The binder covers an exposed strand edge on a DUF1508 domain-containing protein from Thauera, along with the loop leading into that strand and the face of a neighbouring helix. It is a 94-residue minibinder that lays its first strand along the target's strand and its first helix against the target's helix.

Target sequence: MTTAPTTITVTYRTQAYHCRLKGISASSTMSPEAAAQRLADKVFGQGTHRVRMLRDCSFNAPGEWAIEPATLPEKLAAASVRITLADDGHYYIDVRKRTGTAFRADSRKGNIDDAMERARFVLAKEGAASC

Starting binder: SPYRSLLVPMYLRGRPVAVIPFPRSPAITQEVIADALAALARVIKRAEREGLSPEEIERVAREEFGELARAHPRIEVEVSRDGDVVFIYIRPRR

Every structure and outcome here is inferred by computation, and none has been observed in an experiment. Each trial makes several replacements in the binder and is compared with the working design, the best one so far.

## Trial 1: Near the N terminus

Problem: What does p.Pro2Glu/p.Tyr3Trp/p.Val8Ile do to the opening loop and first strand?

Solution: The prediction comes out about level, so the starting binder remains the working design. Trp3 gives up tyrosine's packing on target Arg98 and Ser130, while Glu2, like proline, only grazes Arg98. Ile8 keeps valine's partners, target Ile83 and Leu123. The loop contacts may simply matter little.

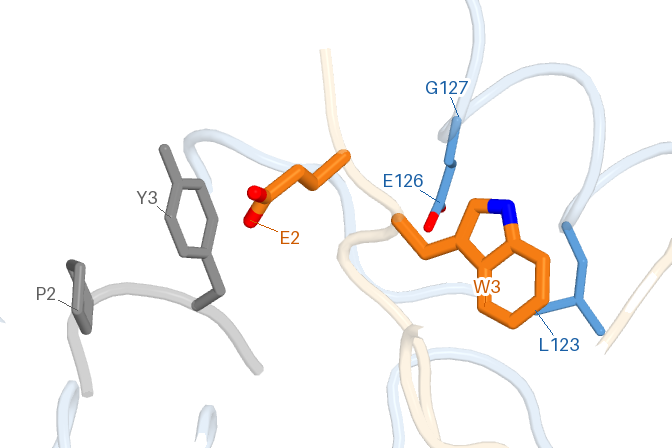
p.Tyr3Trp and p.Pro2Glu, with the old binder laid onto the new pose, showing old side chains in gray, new ones in orange and target Leu123, Glu126 and Gly127 in blue. Only one of the repeated predictions is pictured each time, with dashes for its possible hydrogen bonds; some don't hold up in repeat predictions, and the text doesn't count them.

## Trial 2: The first two strands

Problem: How does p.Pro9Glu/p.Met10Ile/p.Pro21Thr fare?

Solution: It comes out ahead in the prediction and becomes the working design. Glu9 forms a salt bridge with target Arg82 and adds a backbone hydrogen bond to Val81. Proline has no amide hydrogen to donate, so removing it plausibly lets the strands pair further. Ile10 keeps methionine's contact with target Ile83 but loses Tyr91, and position 21 moves from target Thr48 to Pro73 as the pose shifts. No replacement can be credited alone.

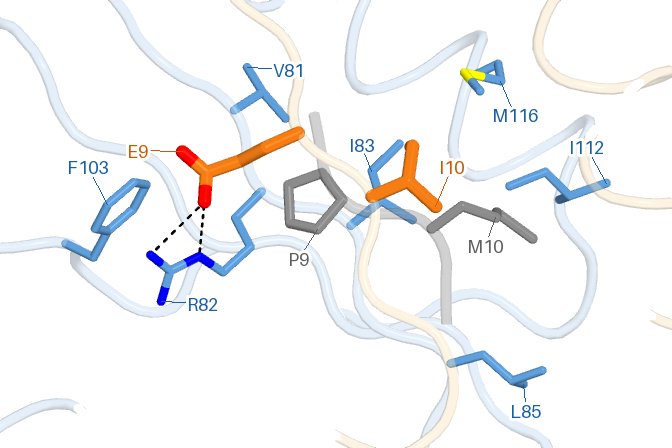
p.Pro9Glu and p.Met10Ile with target Val81, Arg82, Ile83 and Met116.

## Trial 3: Strand, loop and helix

Problem: What follows from p.Leu7Ile/p.Arg13Gln/p.Leu37Phe?

Solution: This variant falls far behind in the prediction. Ile7 preserves the strand pairing, but Gln13, in the following loop, loses arginine's backbone bond to target Leu85 and salt bridge to Asp87. On the helix, Phe37 keeps leucine's partners, target Met116, Ala119 and Arg120, and also reaches Leu123. Its bulk may disturb the fit, since binder Val8 leaves target Ile83.

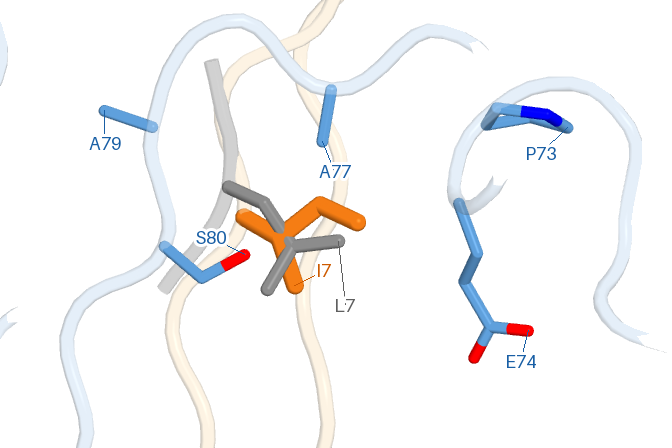
p.Leu7Ile with target Glu74, Ala77, Ala79 and Ser80.

## Trial 4: The terminus and second strand

Problem: Does p.Ser1Lys/p.Arg15Pro/p.Phe22Met alter the outlook?

Solution: The prediction puts it behind. Positions 1 and 15 make no lasting target contact before or after. Phe22 rests on target Leu123, which Met22 hardly reaches, and binder Val8 loses both Ile83 and Leu123. The aromatic ring may support this hydrophobic cluster, though Pro15 could also distort the second strand.

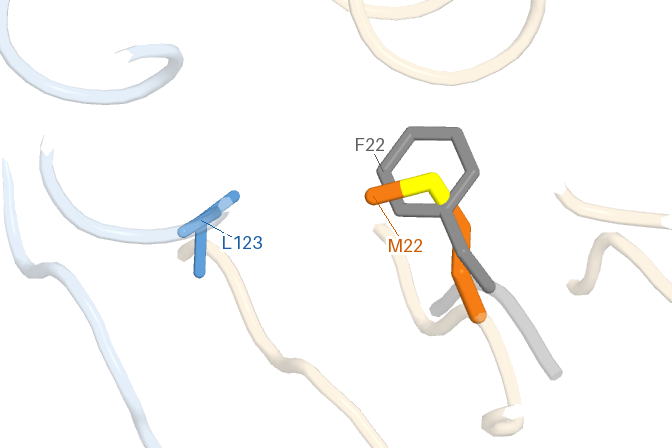
p.Phe22Met with target Leu123.

## Trial 5: Two strands and the helix

Problem: Where does p.Leu7Tyr/p.Ala41Gln/p.Tyr89Ile land?

Solution: It lands far behind in the prediction. Tyr7 gains a hydrogen bond to target Arg96. Gln41, on the helix, gains one to Asp113 but gives up alanine's packing on Ile112. Ile89, in the fourth strand, loses tyrosine's contact with target Pro73. The new polar bonds seem not to repay the lost packing.

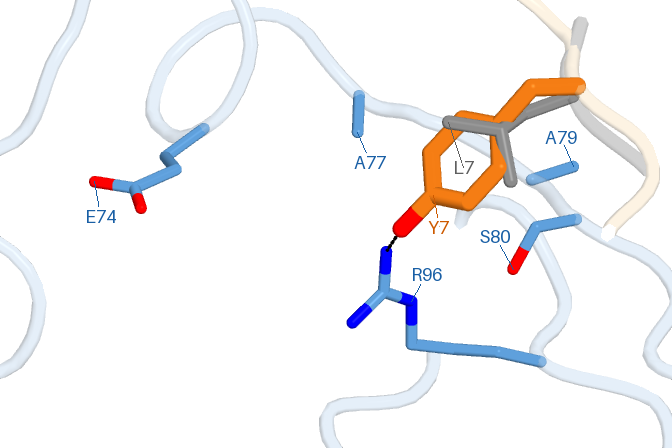
p.Leu7Tyr with target Ala77, Ser80 and Arg96.

## Trial 6: Three aliphatic positions

Problem: What happens with p.Leu6Tyr/p.Ile10Met/p.Leu37Glu, in the first strand and helix?

Solution: The variant trails far behind in the prediction, with no reliable pose from which to read new contacts. In the working design, Leu6 lies against target Ala79, Leu123 and Gly127, Ile10 against Ile83, and Leu37 against Met116, Ala119 and Arg120. Placing a carboxylate on that largely nonpolar helix patch is one plausible cost.

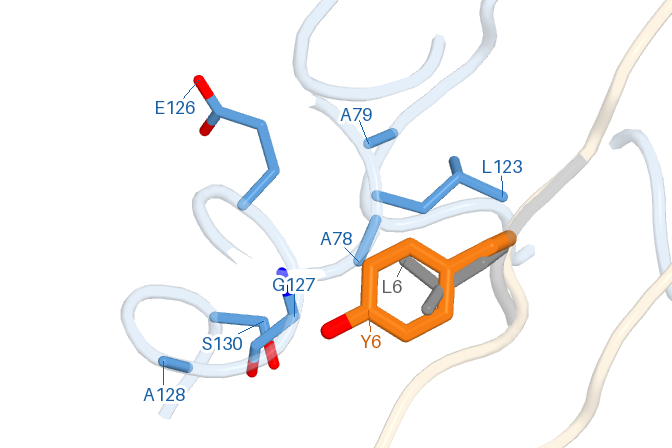
p.Leu6Tyr, laid onto the earlier design's pose, with target Ala79, Leu123 and Gly127.

## Trial 7: Aromatic rings on the helix

Problem: How does the design take p.Leu12Val/p.Leu40Tyr/p.Ala41Phe?

Solution: It drops far behind in the prediction, and its placement becomes uncertain. Before the change, strand residue Leu12 touches target Leu85, Leu40 touches Met116, and Ala41 sits against Ile112 and Met116. Adjacent rings may be too bulky where the helices meet, but no trustworthy pose confirms this.

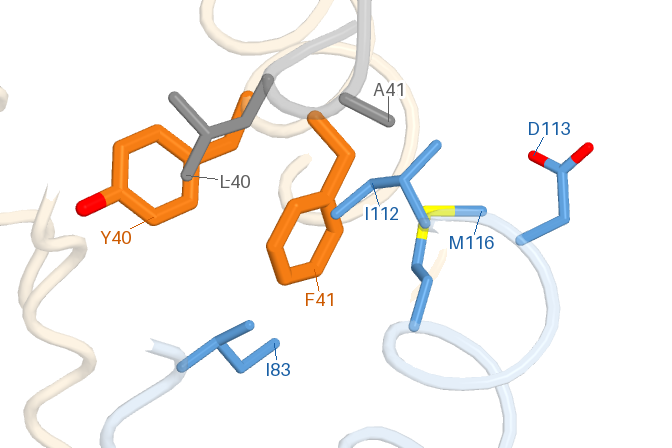
p.Ala41Phe and p.Leu40Tyr with target Ile112, Asp113 and Met116.

## Trial 8: Two loops and the first strand

Problem: What is the effect of p.Arg4Gly/p.Leu7Arg/p.Ile28Val?

Solution: The prediction places it ahead, and these replacements join the working design. Arg7 retains leucine's backbone pairing with target Ala79 and Val81 and adds a hydrogen bond to the backbone of Lys75. A long side chain with a hydrogen-bonding tip may suit this target loop. Gly4 loses arginine's backbone bond to target Leu76, and position 28 stays off the interface. Their separate effects are unknown.

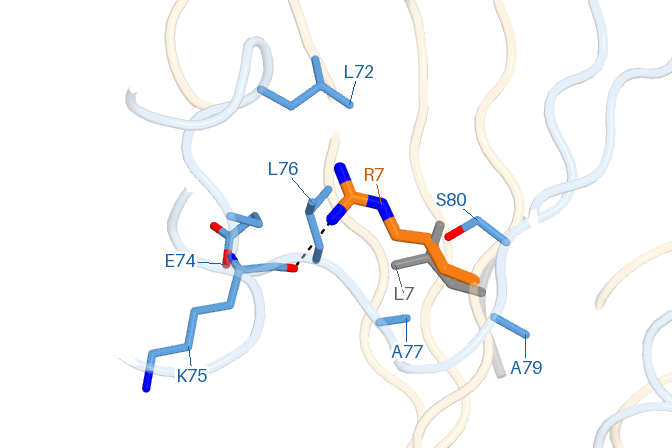
p.Leu7Arg with target Lys75, Ala77, Ala79 and Ser80.

## Trial 9: Positions 7, 37 and 41

Problem: What comes of p.Arg7Phe/p.Leu37Gln/p.Ala41Met?

Solution: It comes out far behind in the prediction, without a dependable pose. On the strand, phenylalanine cannot supply arginine's side-chain bond to target Lys75. On the helix, Gln37 brings polarity and Met41 brings bulk to positions that lay against target Met116. Any of these could contribute.

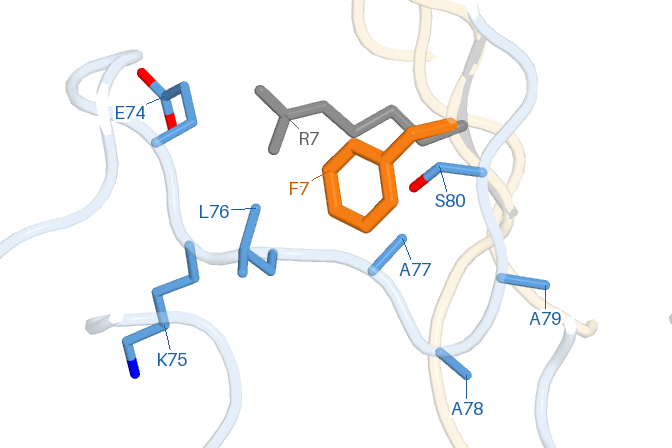
p.Arg7Phe, laid onto the earlier design's pose, with target Lys75, Ala77 and Ser80.

## Trial 10: The middle of the first strand

Problem: How does p.Val8Ala/p.Glu9Ile/p.Ile10Phe compare?

Solution: In the prediction it slips behind. Phe10 extends beyond target Ile83 to Leu85, Tyr91, Ile112 and Met116. However, Ala8 largely abandons valine's packing on Ile83 and Leu123, and Ile9 forfeits the salt bridge to Arg82. The pose shifts, and the ring's wider reach apparently does not offset these losses.

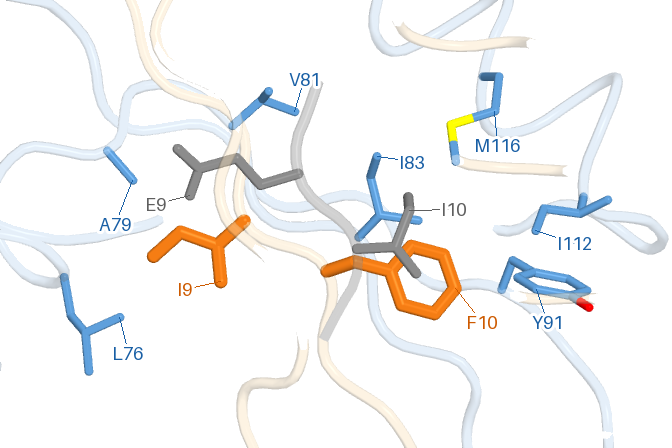
p.Glu9Ile and p.Ile10Phe with target Ala79, Ile83, Tyr91, Ile112 and Met116.

## Trial 11: Shorter side chains

Problem: What does p.Tyr3Val/p.Leu37Asp/p.Leu40Ala bring?

Solution: The result is far behind in the prediction. Loop position 3 remains marginal to the interface. On the helix, Asp37 forms a salt bridge with target Arg120 but loses Ala119, while Ala40 scarcely reaches Met116, where leucine packed. A charge pair appears to be a poor substitute for hydrophobic cover here.

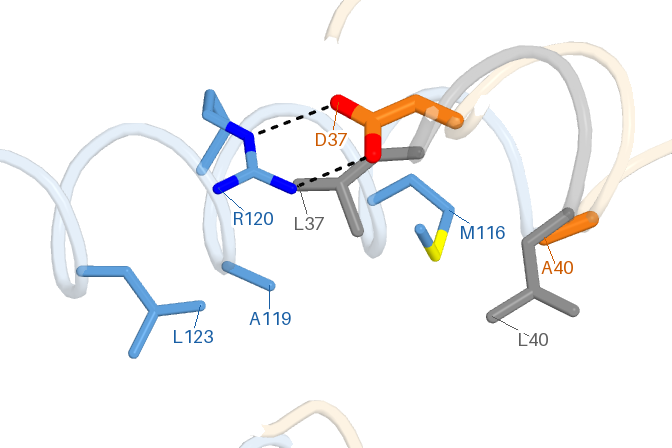
p.Leu37Asp and p.Leu40Ala with target Met116, Ala119 and Arg120.

## Trial 12: Charges on the sheet

Problem: How does p.Glu9Gly/p.Asp82Glu/p.Phe87Arg turn out?

Solution: It finishes behind in the prediction, in a shifted pose. Gly9 keeps the backbone pairing but has no side chain to meet target Arg82. Binder Glu82, in the third strand, gains a salt bridge to target Lys75. In the fourth, Arg87 trades phenylalanine's packing on target Pro73 for a probably repulsive position near that same lysine.

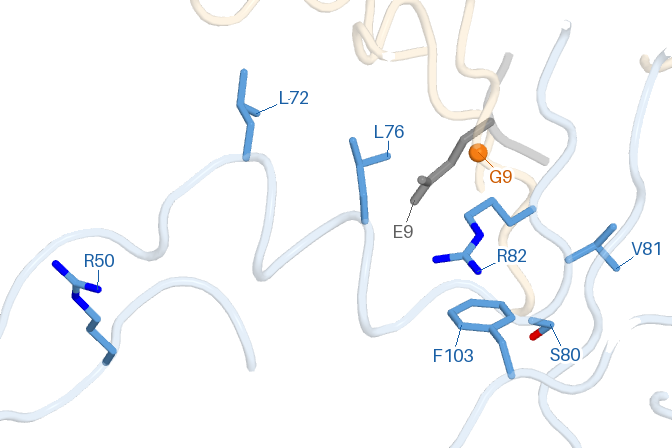
p.Glu9Gly with target Leu72, Val81 and Arg82.

## Trial 13: One strand site, two helix sites

Problem: Where does p.Arg7Tyr/p.Ala34Glu/p.Leu37His leave the design?

Solution: The prediction leaves it far behind. Tyr7 swaps the hydrogen bond to target Lys75 for one to Arg96. Glu34 adds a salt bridge to target Arg120, while His37 loses Ala119. As the pose shifts, binder Val8 and Phe22 both leave target Leu123, which may outweigh the polar gains.

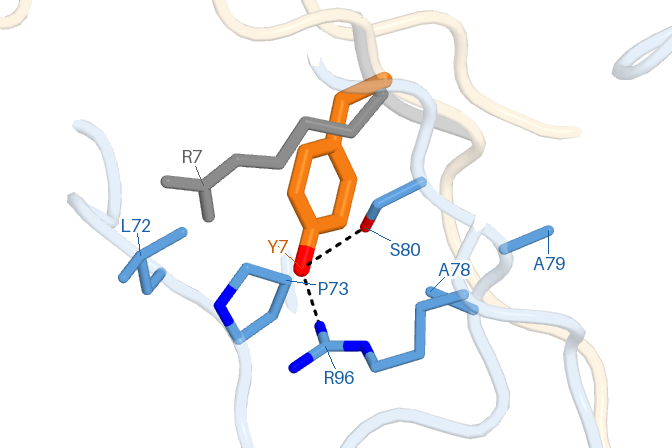
p.Arg7Tyr, with the old binder laid onto the new pose, showing target Leu72, Pro73, Ser80 and Arg96.

## Trial 14: Small aliphatic changes

Problem: What does the prediction make of p.Leu6Val/p.Glu9Ala/p.Leu37Ile?

Solution: This combination comes out behind. In the strand, Val6 keeps target Leu123 but exchanges Ala79 for Ala128, and Ala9 loses the Arg82 salt bridge. On the helix, Ile37 misses target Ala119, hinting that leucine's shape matters as well as its hydrophobicity. The pose also shifts.

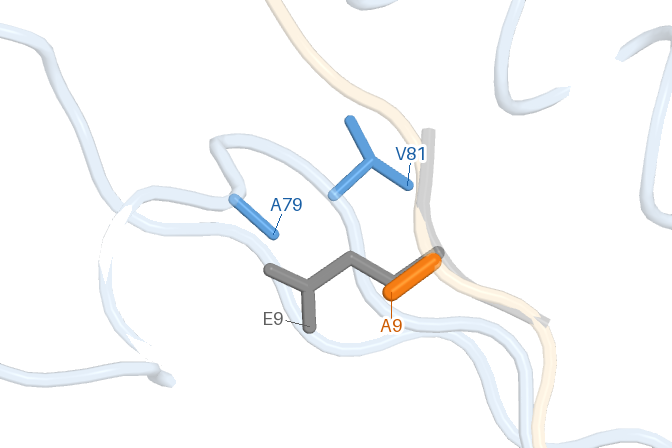
p.Glu9Ala, with the old binder laid onto the new pose, showing target Ala79 and Val81.

## Trial 15: Polar residues in the first strand

Problem: How does p.Leu6Asp/p.Ile10Gln/p.Gln30Tyr play out?

Solution: It ends up far behind in the prediction and adopts a different pose. Asp6 has no stable contact where leucine met target Ala79 and Leu123, and Gln10 moves from Ile83 to Leu54. Helix residue Tyr30 still touches target Ala124. The strand's hydrophobic face probably helps to position the binder.

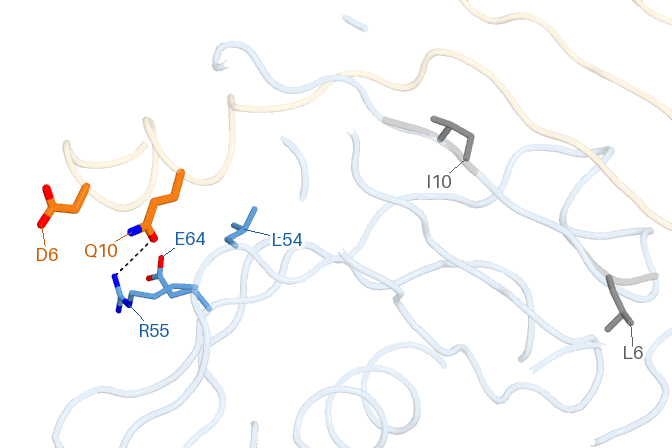
p.Ile10Gln and p.Leu6Asp, with the old binder laid onto the new pose, showing target Leu54, Arg55 and Glu64.

## Trial 16: Ionizable side chains

Problem: What results from p.Glu9Arg/p.Ala41His/p.Val85Glu?

Solution: The variant is far behind in the prediction. Arg9 loses the salt bridge to target Arg82 and sits near another positive charge, Arg50. His41 hydrogen-bonds to target Asp113, but its bulk may unsettle the helix, as binder Ala34 leaves target Arg120. Binder position 85, in the fourth strand, has only faint contact either way.

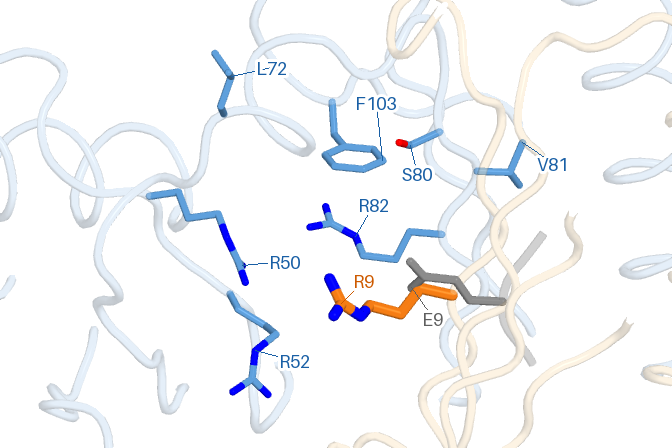
p.Glu9Arg with target Arg50, Val81 and Arg82.

## What this target wants

The best design comes from trial 8 and carries p.Arg4Gly/p.Leu7Arg/p.Pro9Glu/p.Met10Ile/p.Pro21Thr/p.Ile28Val. It comes out far ahead of the starting binder in the prediction, with a confidently modelled interface.

Final binder: SPYGSLRVEIYLRGRPVAVITFPRSPAVTQEVIADALAALARVIKRAEREGLSPEEIERVAREEFGELARAHPRIEVEVSRDGDVVFIYIRPRR

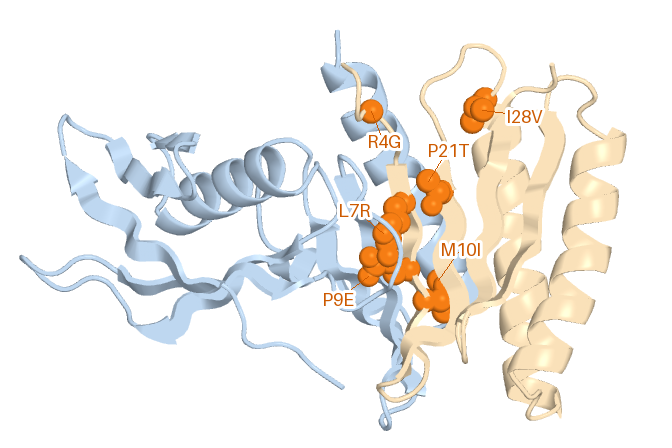
The whole final complex, with the target in pale blue, the binder in pale orange and side chains that differ from the start as orange spheres.

Because replacements came in groups, preferences at single positions are inferences. The predictions favor an extended strand pairing, with binder residues 5 to 13 running along target Ala78 to Leu85. On one face, they favor arginine at position 7, reaching the backbone of target Lys75, and glutamate at position 9, opposite Arg82. On the other, they favor hydrophobic Leu6, Val8, Ile10 and Leu12, which together with Phe22 cover target Ile83, Leu85 and Leu123.

On the binder's helix, the predictions favor Leu37, Leu40 and a small Ala41 against target Ile112, Met116 and Ala119, with Lys45 pairing with Asp113 at the edge. Every variant that changes Leu37 or enlarges Ala41 comes out behind. The predictions also argue against polar residues on the strand's hydrophobic face, positive charge at position 9, and giving up close nonpolar packing to gain a salt bridge or hydrogen bond.